# Editing a minibinder against the copper chaperone PCu(A)C

The starting design is a 69-residue minibinder with three helices and a long C-terminal loop, and it has no reliably predicted position on its target, the copper chaperone PCu(A)C from Hyphomicrobiales. However believable they seem, all structures and binding effects here are computed, not measured.

Target sequence: MTLTVEHAEILIADGDGSPARGFLTIWNGTDTHAYLAKVSSEAFANIRLMRTPFNSDDDAAGPVGGPLLVPAHAELQMRIGGIHLLLADPASPIDQSESQRLMLIFDDGQEVEVSAYLVPSSDRLTSHRHGEADRSAN

Starting binder: MSLEELEKLLDKYLKKYVPEKEVEESKKGIINIYKKMGPKFMTEKIVKELVENPENFYSFFGPFVEEEQ

Here is the predicted structure of the unmutated complex.
């Protein structure tokens, strides 16, 4: 059982310079709770973990106040209306034909790297198509 | 914690963070996680962290996880 990133997607805001939003699906198959402390990338100078309270509009999003829990034997699925990444200050113009590497840094020092695929609109996100996934336990 | 204890904590805390009409679905989601995680790993601290954004946490089991609501 391992700690893995199942999906990684970046939604690029068209034409207005707004920060991109990132959506990770993180599976924790271990017997220990994991806490995601930071995400970094060479492609974006400013990456933050964000949270939109369930009882609020998207524009009420604010930073996650501490390391983000990924419970033992559970999955964190980031989504527009909840926990997600804000990716700002790109190092160069974003080419939608390229994936972007993200490094996840956990509170215990563990690091997980993933390639994130760019999606052109929110209706293309895996989280909009993905309810309870059909997966084996490993 | 026991399932009964978990349900009491969820009934107490979920209304603070989710719309009233979503409370039962959110409660059910966390109970699904509990069933996979096991009672030893679900603590009050973990419950308090989950209830803030229950829509972001899921549990997987095998090729299919079927939930008839």
């Amino acid at each position: 059982m391992t700690l893995t990133v199942e999906h990684a997607e970046i939604l690029i805001a068209d034409g207005d310079g707004s920060p991109a939003r990132g959506f990770l699906t993180i599976w924790n198959g271990t017997d220990t709770h994991a806490y995601l402390a930071k995400v970094s990338s060479e492609a974006f100078a400013n990456i933050r973990l964000m949270r939109t309270p369930f009882n609020s509009d998207d524009d009420a999003a604010g930073p996650v106040g501490g390391p983000l829990l990924v419970p033992a034997h559970a999955e964190l699925q980031m989504r527009i209306g909840g926990i997600h990444l804000l990716l700002a200050d790109p190092a160069s113009p974003i080419d939608q034909s390229e994936s972007q590497r993200l490094m996840l840094i956990f509170d215990d020092g563990q690091e997980v790297e993933v390639s994130a695929y760019l999606v052109p609109s929110s209706d293309r996100l895996t989280s909009h198509r993905h309810g309870e996934a059909d997966r084996s336990a490993n | 914690m026991s399932l009964e204890e978990l349900e009491k904590l969820l009934d107490k805390y979920l209304k603070k963070y989710v719309p009233e009409k979503e409370v039962e679905e959110s409660k059910k989601g966390i109970i699904n996680i509990y069933k996979k995680m096991g009672p030893k790993f679900m603590t009050e601290k973990i419950v308090k962290e989950l209830v803030e954004n229950p829509e972001n946490f899921y549990s997987f089991f095998g090729p299919f996880v079927e939930e008839e609501q």

## Trial 1

The first edit changes binder tyrosine 58 to isoleucine, swapping an aromatic side chain in the long loop for a branched aliphatic one. Tyr58 has no contacts that can be trusted. The variant underperforms the starting design in silico. Its placement is also uncertain, so no contact explains the loss.

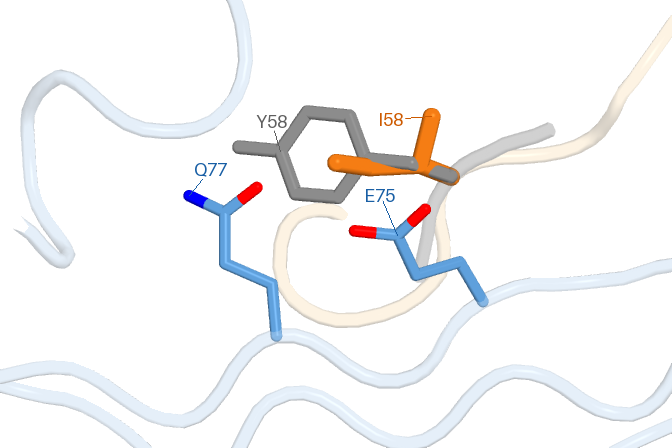
Tyrosine 58 to isoleucine, with the old side chain in gray, the new one in orange, and target Glu75 and Gln77 in blue. In every panel, a dashed line is a polar contact in that particular model; the text goes by what most predictions agree on, which may be fewer bonds.

## Trial 2

Four binder edits come together: isoleucine 33 to arginine in helix 2, glutamate 49 to methionine in helix 3, and phenylalanine 57 to leucine and proline 63 to phenylalanine in the long loop. In silico, the combination underperforms the start. With no dependable interface before or after, the effects cannot be separated.

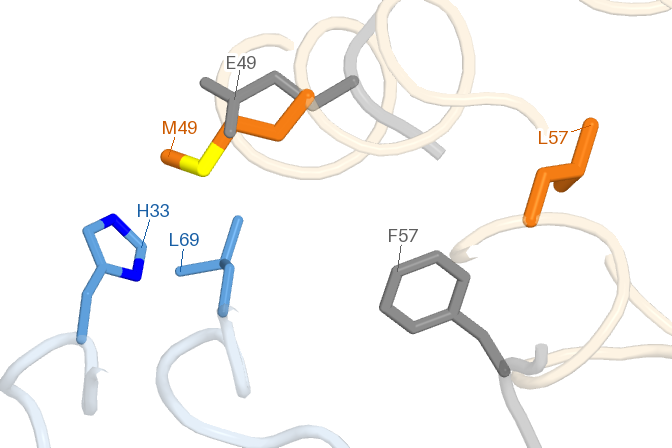
Phenylalanine 57 to leucine and glutamate 49 to methionine near target His33 and Leu69, with the old binder overlaid on the new pose.

## Trial 3

Proline 63 to isoleucine is now tried alone, lifting a backbone constraint in the loop. It underperforms the start computationally. Whatever flexibility it adds, the binder still finds no clear site.

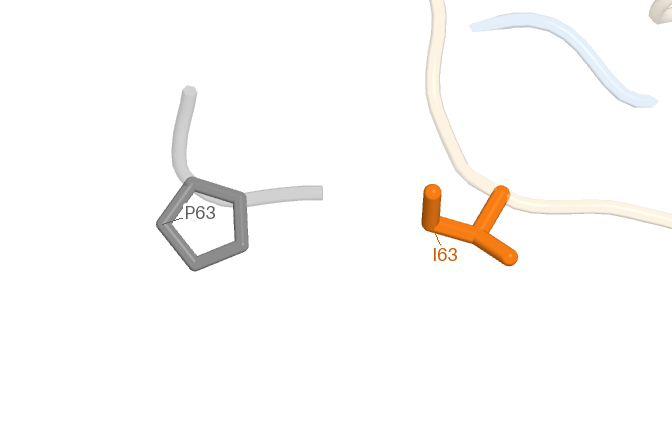
Proline 63 to isoleucine, with the old binder overlaid on the new pose and no target residue close enough to draw.

## Trial 4

This trial edits four loop residues with no established partners: phenylalanine 41 to asparagine, asparagine 56 to lysine, phenylalanine 60 to tryptophan and phenylalanine 64 to tyrosine. The starting design outperforms this variant in silico. The docking remains too doubtful to suggest why.

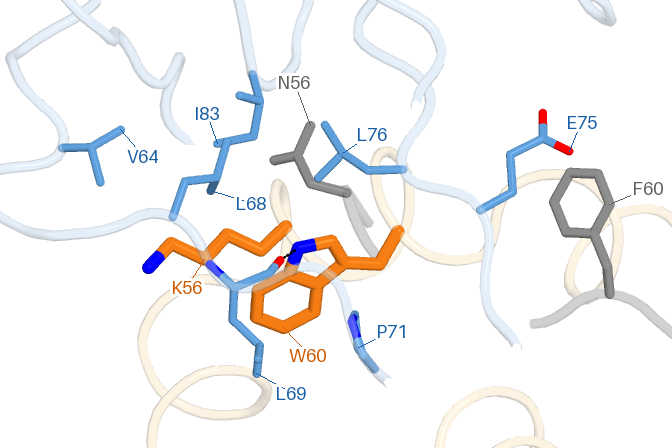
Phenylalanine 60 to tryptophan and asparagine 56 to lysine near target Leu69, Pro71, Glu75 and Ile83, with the old binder overlaid.

## Trial 5

Phenylalanine 41 to asparagine returns, with asparagine 56 to glutamine and phenylalanine 64 to lysine, making the binder's loops more polar. The result underperforms in silico and has no settled position. The starting design remains the best design so far.

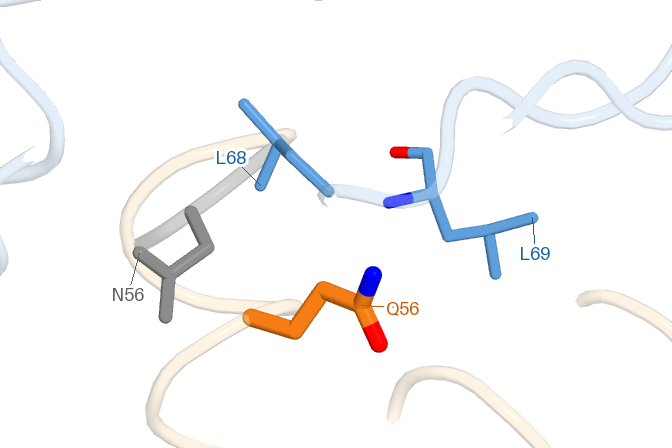
Asparagine 56 to glutamine near target Leu68 and Leu69, with the old binder overlaid.

## Trial 6

Three loop aromatics, none with defined contacts, are replaced: phenylalanine 41 to leucine, tyrosine 58 to arginine and phenylalanine 60 to glutamate. This design outperforms the start by a wide margin in silico, and all three edits carry forward.

A credible interface now appears. Leu41 rests against target His33 and hydrogen-bonds to it through its own backbone. Arg58 lies against target Glu75, a strand residue, and their backbones form a hydrogen bond. Glu60 has no consistent partner. The new loop may pair more easily with the target strand, but no single edit can claim the gain.

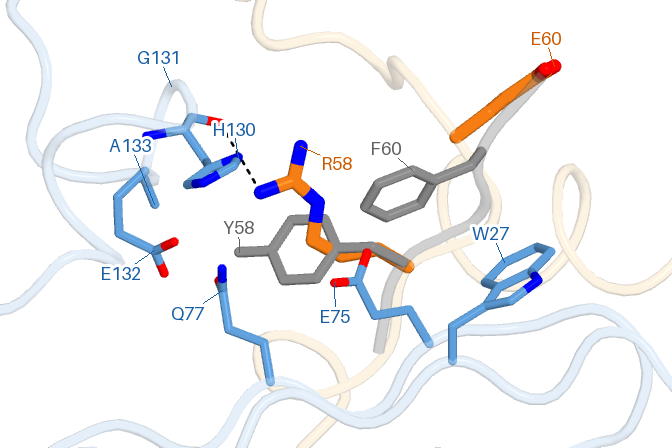
Tyrosine 58 to arginine and phenylalanine 60 to glutamate, with target residues including Trp27, Glu75 and Gln77.

## Trial 7

The edit is phenylalanine 61 to asparagine, at a loop position with no lasting target contact. In silico it outperforms the best design so far, and it is kept.

Asn61 hydrogen-bonds to target Glu6 and sits against both that residue and target Trp27. Arg58 gains a hydrogen bond to target Gln77, while Leu41 loses its packing against target His33. A small amide probably suits this partly polar patch better than an unengaged ring.

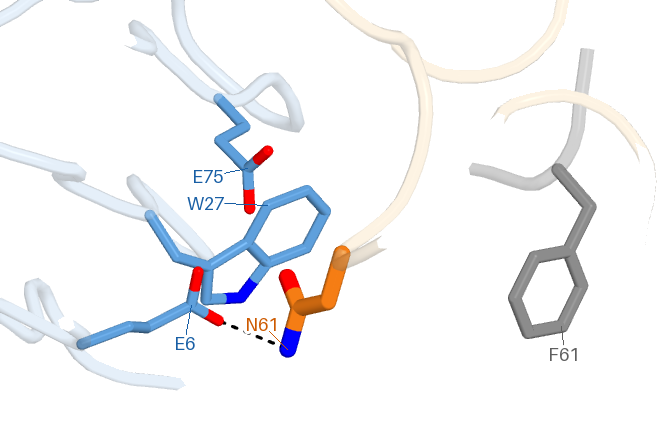
Phenylalanine 61 to asparagine near target Glu6, Trp27 and Glu75, with the old binder overlaid.

## Trial 8

Next is asparagine 53 to tyrosine, just after helix 3. Asn53 hydrogen-bonds to target Arg51 and the backbone of target Thr52, and touches target Ile83. The variant underperforms in silico.

Tyr53 still engages target Arg51 and Ile83 but misses the backbone bond. Binder Phe57 also loses target Ile83, and binder Pro19 loses target Asn55. The ring is probably too long to reproduce asparagine's bonding geometry and may displace its neighbors.

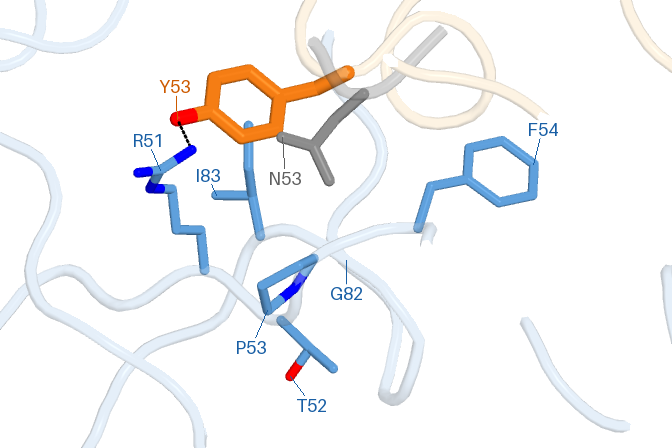
Asparagine 53 to tyrosine among target residues including Arg51, Thr52 and Ile83.

## Trial 9

Methionine 37 to valine in helix 2 accompanies phenylalanine 64 to tyrosine and glutamine 69 to asparagine in the tail. Met37 lies against target His33 and Pro71, while the other two have no regular partners. Computationally, this variant underperforms the best design so far by a large margin.

Val37 reaches only target His33, and Tyr64 grazes target Ser136. The binder shifts, gaining contacts at target Phe54 and Asn55 but losing those from Leu41 to target Asp31 and Lys45 to target Tyr35. Valine's short reach is a plausible cause, though it is not tested alone.

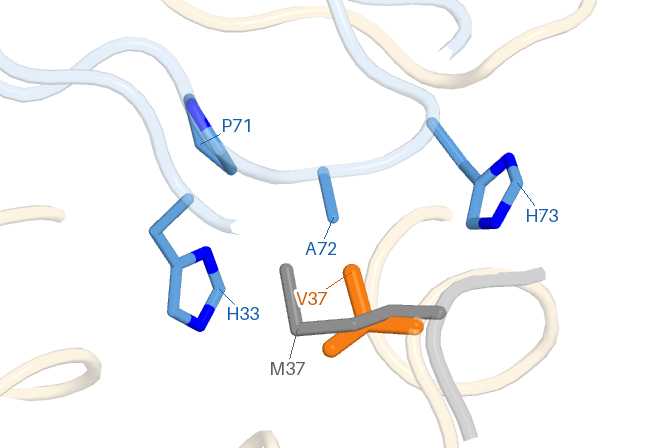
Methionine 37 to valine beside target His33, Pro71, Ala72 and His73.

## Trial 10

The edits are glutamate 22 to tyrosine and lysine 36 to serine in helix 2, isoleucine 46 to valine in helix 3, and glutamate 68 to leucine in the tail. Glu22 contacts target Phe54, Lys36 brushes target His73, Ile46 meets target His33 and Leu69, and Glu68 has no stable contact. The set outperforms the best design so far in silico, so all four carry forward.

Tyr22 lies against target Phe54, which binder Pro54 now also reaches. Ser36 and Leu68 contact no more than their predecessors, Val46 gives up target Leu69, and binder Glu52 loses its salt bridge to target Arg51. A less charged, more aromatic setting for target Phe54 may outweigh those losses, although the edits are not separated.

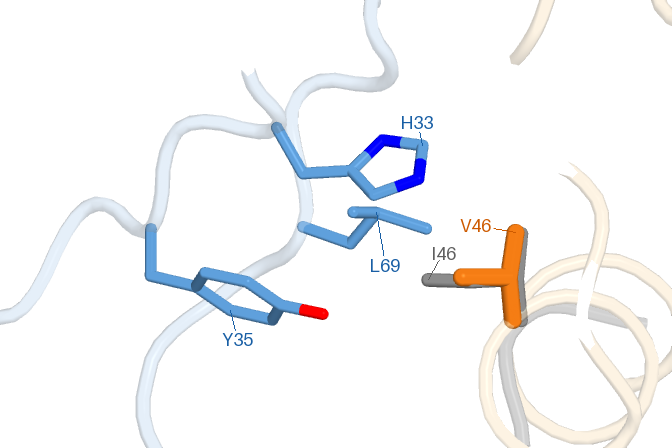
Isoleucine 46 to valine beside target His33, Tyr35 and Leu69.

## Trial 11

Tyrosine 17 to lysine in helix 1 joins methionine 37 to valine and phenylalanine 64 to tyrosine. Tyr17 only skims target Phe54, Met37 spans target His33 and Pro71, and Phe64 is unengaged. The trio underperforms in silico.

Lys17 makes only glancing contacts and Tyr64 none that persist. Val37 again misses target Pro71, Leu41 loses target Asp31, and binder Lys45 and Glu49 both lose hydrogen bonds to target Tyr35. The resemblance to trial 9 suggests that methionine helps seat this side of the interface.

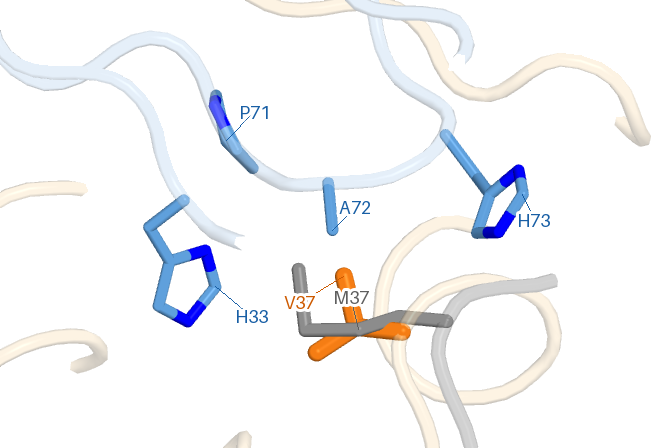
Methionine 37 to valine, with target His33 and Pro71 through His73.

## Trial 12

Serine 59 to alanine removes a hydroxyl from a loop residue that lightly touches target Trp27. The variant performs about level with the best design so far in silico and is not adopted.

Ala59 grazes target Trp27 and His73. Binder Ser36 gains a hydrogen bond to the backbone of target His73, while Met37, Leu41 and Arg58 each lose some packing. The hydroxyl seems to matter little.

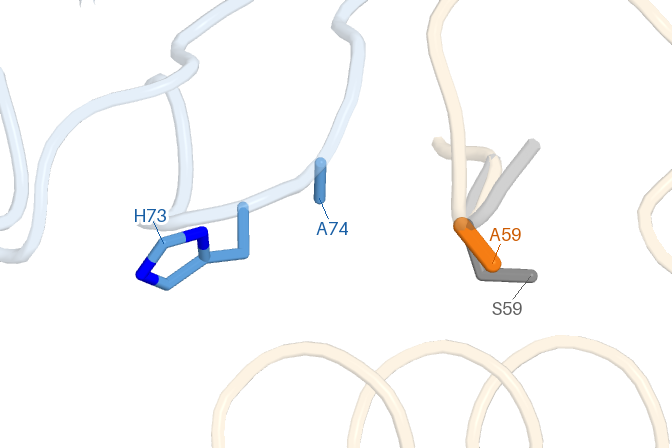
Serine 59 to alanine near target His73 and Ala74.

## Trial 13

This trial changes tyrosine 22 to tryptophan, arginine 58 to glutamine and glutamate 60 to arginine. Tyr22 contacts target Phe54, Arg58 pairs backbones with target Glu75 and leans on target Gln77, and Glu60 just reaches target Glu75. The computed result is essentially a tie, and the best design so far stays.

Trp22 holds on to target Phe54. Gln58 keeps the backbone pairing and adds hydrogen bonds to target Glu75 and Gln77. Arg60 forms salt bridges with target Glu6 and Glu75 and lies against target Trp27. These extra polar contacts may only repay the cost of shedding water and ordering flexible side chains.

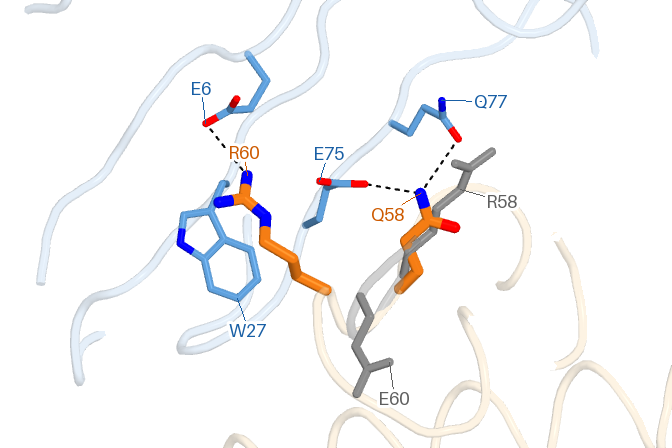
Arginine 58 to glutamine and glutamate 60 to arginine, with target Glu6, Trp27, Glu75 and Gln77.

## Trial 14

Asparagine 53 to tyrosine is combined with phenylalanine 64 to tyrosine and glutamine 69 to asparagine. Of the old residues, only Asn53 holds the target, at Arg51, Thr52 and Ile83. In silico, the design underperforms.

As in trial 8, the bond to the backbone of target Thr52 disappears and Phe57 leaves target Ile83. Binder Glu52 and Pro54 lose contacts too. The new tail residues stay unengaged, making Tyr53 the likeliest cause.

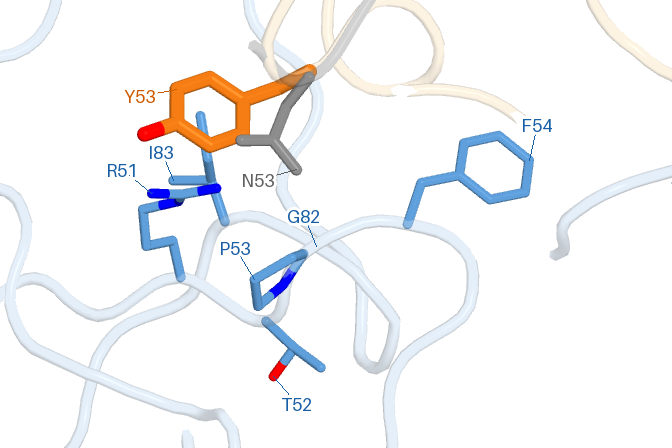
Asparagine 53 to tyrosine, with target Arg51 through Phe54, Gly82 and Ile83.

## Trial 15

Here asparagine 53 to tyrosine comes with valine 65 to aspartate and glutamine 69 to asparagine. Asn53 starts with the same partners, and neither tail residue has any. The best design so far outperforms this variant in silico.

The binder shifts, and Tyr53 presses against target Arg51 and Ile83 with neither of asparagine's hydrogen bonds. Phe57 again loses target Ile83, and the edited tail residues gain nothing. Added bulk apparently cannot replace a well-placed amide.

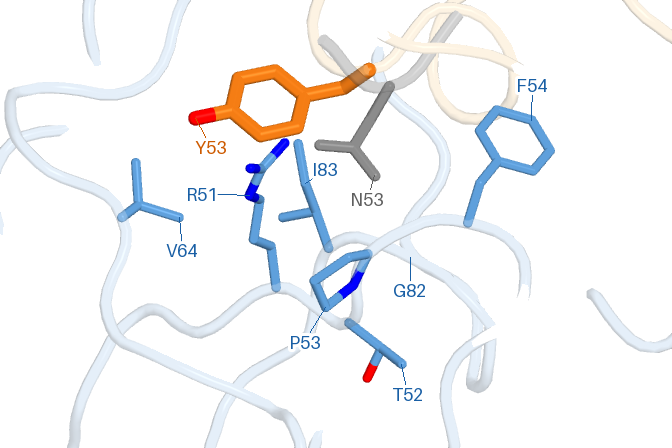
Asparagine 53 to tyrosine near target residues including Arg51, Thr52, Val64 and Ile83.

## Trial 16

The edits are phenylalanine 57 to leucine, phenylalanine 64 to tyrosine and valine 65 to aspartate, all in the long loop. Phe57 nestles among target Pro71, Leu76 and Ile83, while the others have no firm contact. This combination underperforms in silico.

Leu57 reaches only target Pro71, and Tyr64 and Asp65 remain unengaged. Binder Leu50 and Asn53 gain some packing, but hydrogen bonds to target Tyr35 and Thr52 are lost. Leucine is probably too small to span this hydrophobic patch, though the tail edits may contribute.

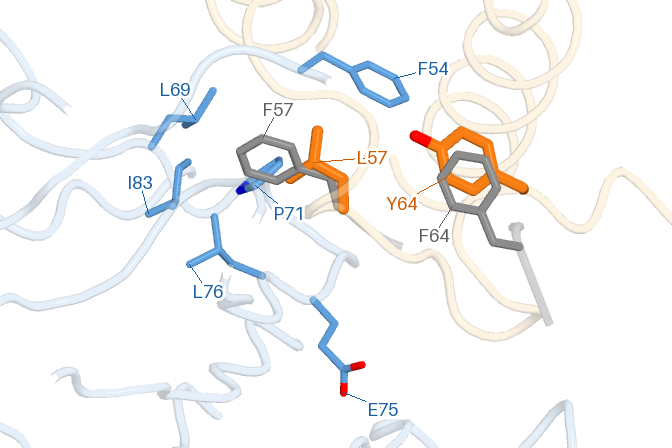
Phenylalanine 57 to leucine and phenylalanine 64 to tyrosine, with target residues including Pro71, Leu76 and Ile83.

## The resulting design and what the target wants

The overall best design comes from trial 10 and far outperforms the start in silico, with a confidently predicted interface. It carries Leu41, Arg58 and Glu60 from trial 6, Asn61 from trial 7, and Tyr22, Ser36, Val46 and Leu68 from trial 10.

Final binder: MSLEELEKLLDKYLKKYVPEKYVEESKKGIINIYKSMGPKLMTEKVVKELVENPENFRSENGPFVEELQ

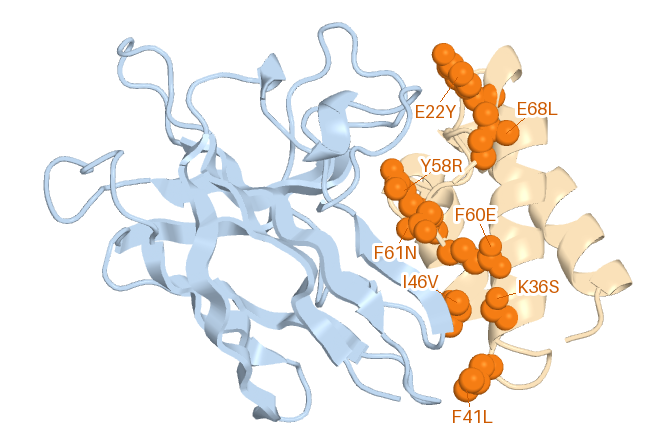
The whole final complex, with the target in pale blue, the binder in pale orange, and side chains that differ from the start as orange spheres.

The predictions favor a binder loop that runs along a target strand, with Asn56 and Arg58 bonding backbone to backbone with target Gln77 and Glu75. Glutamine also maintains that pairing at position 58. Nearby, they favor a small amide at binder position 53 for target Arg51 and Thr52, and a large aromatic at 57 for target Pro71, Leu76 and Ile83. Asparagine is preferred to phenylalanine at 61, although its contacts are not a steady part of the final interface.

Elsewhere, the favored model surrounds target Phe54 with largely nonpolar binder residues, including Val18, Pro19, Tyr22 and Pro54. A long, flexible Met37 bridges target His33 and Pro71, with Leu41, Val46 and Leu50 packing nearby, while binder Lys45 and Glu49 hydrogen-bond to target Tyr35.

The predictions argue against tyrosine at binder position 53 and, less directly because those edits never come alone, against valine at 37 and leucine at 57. Extra salt bridges from position 60 bring no evident predicted gain, and the tail from 64 onward offers no steady hold on the target.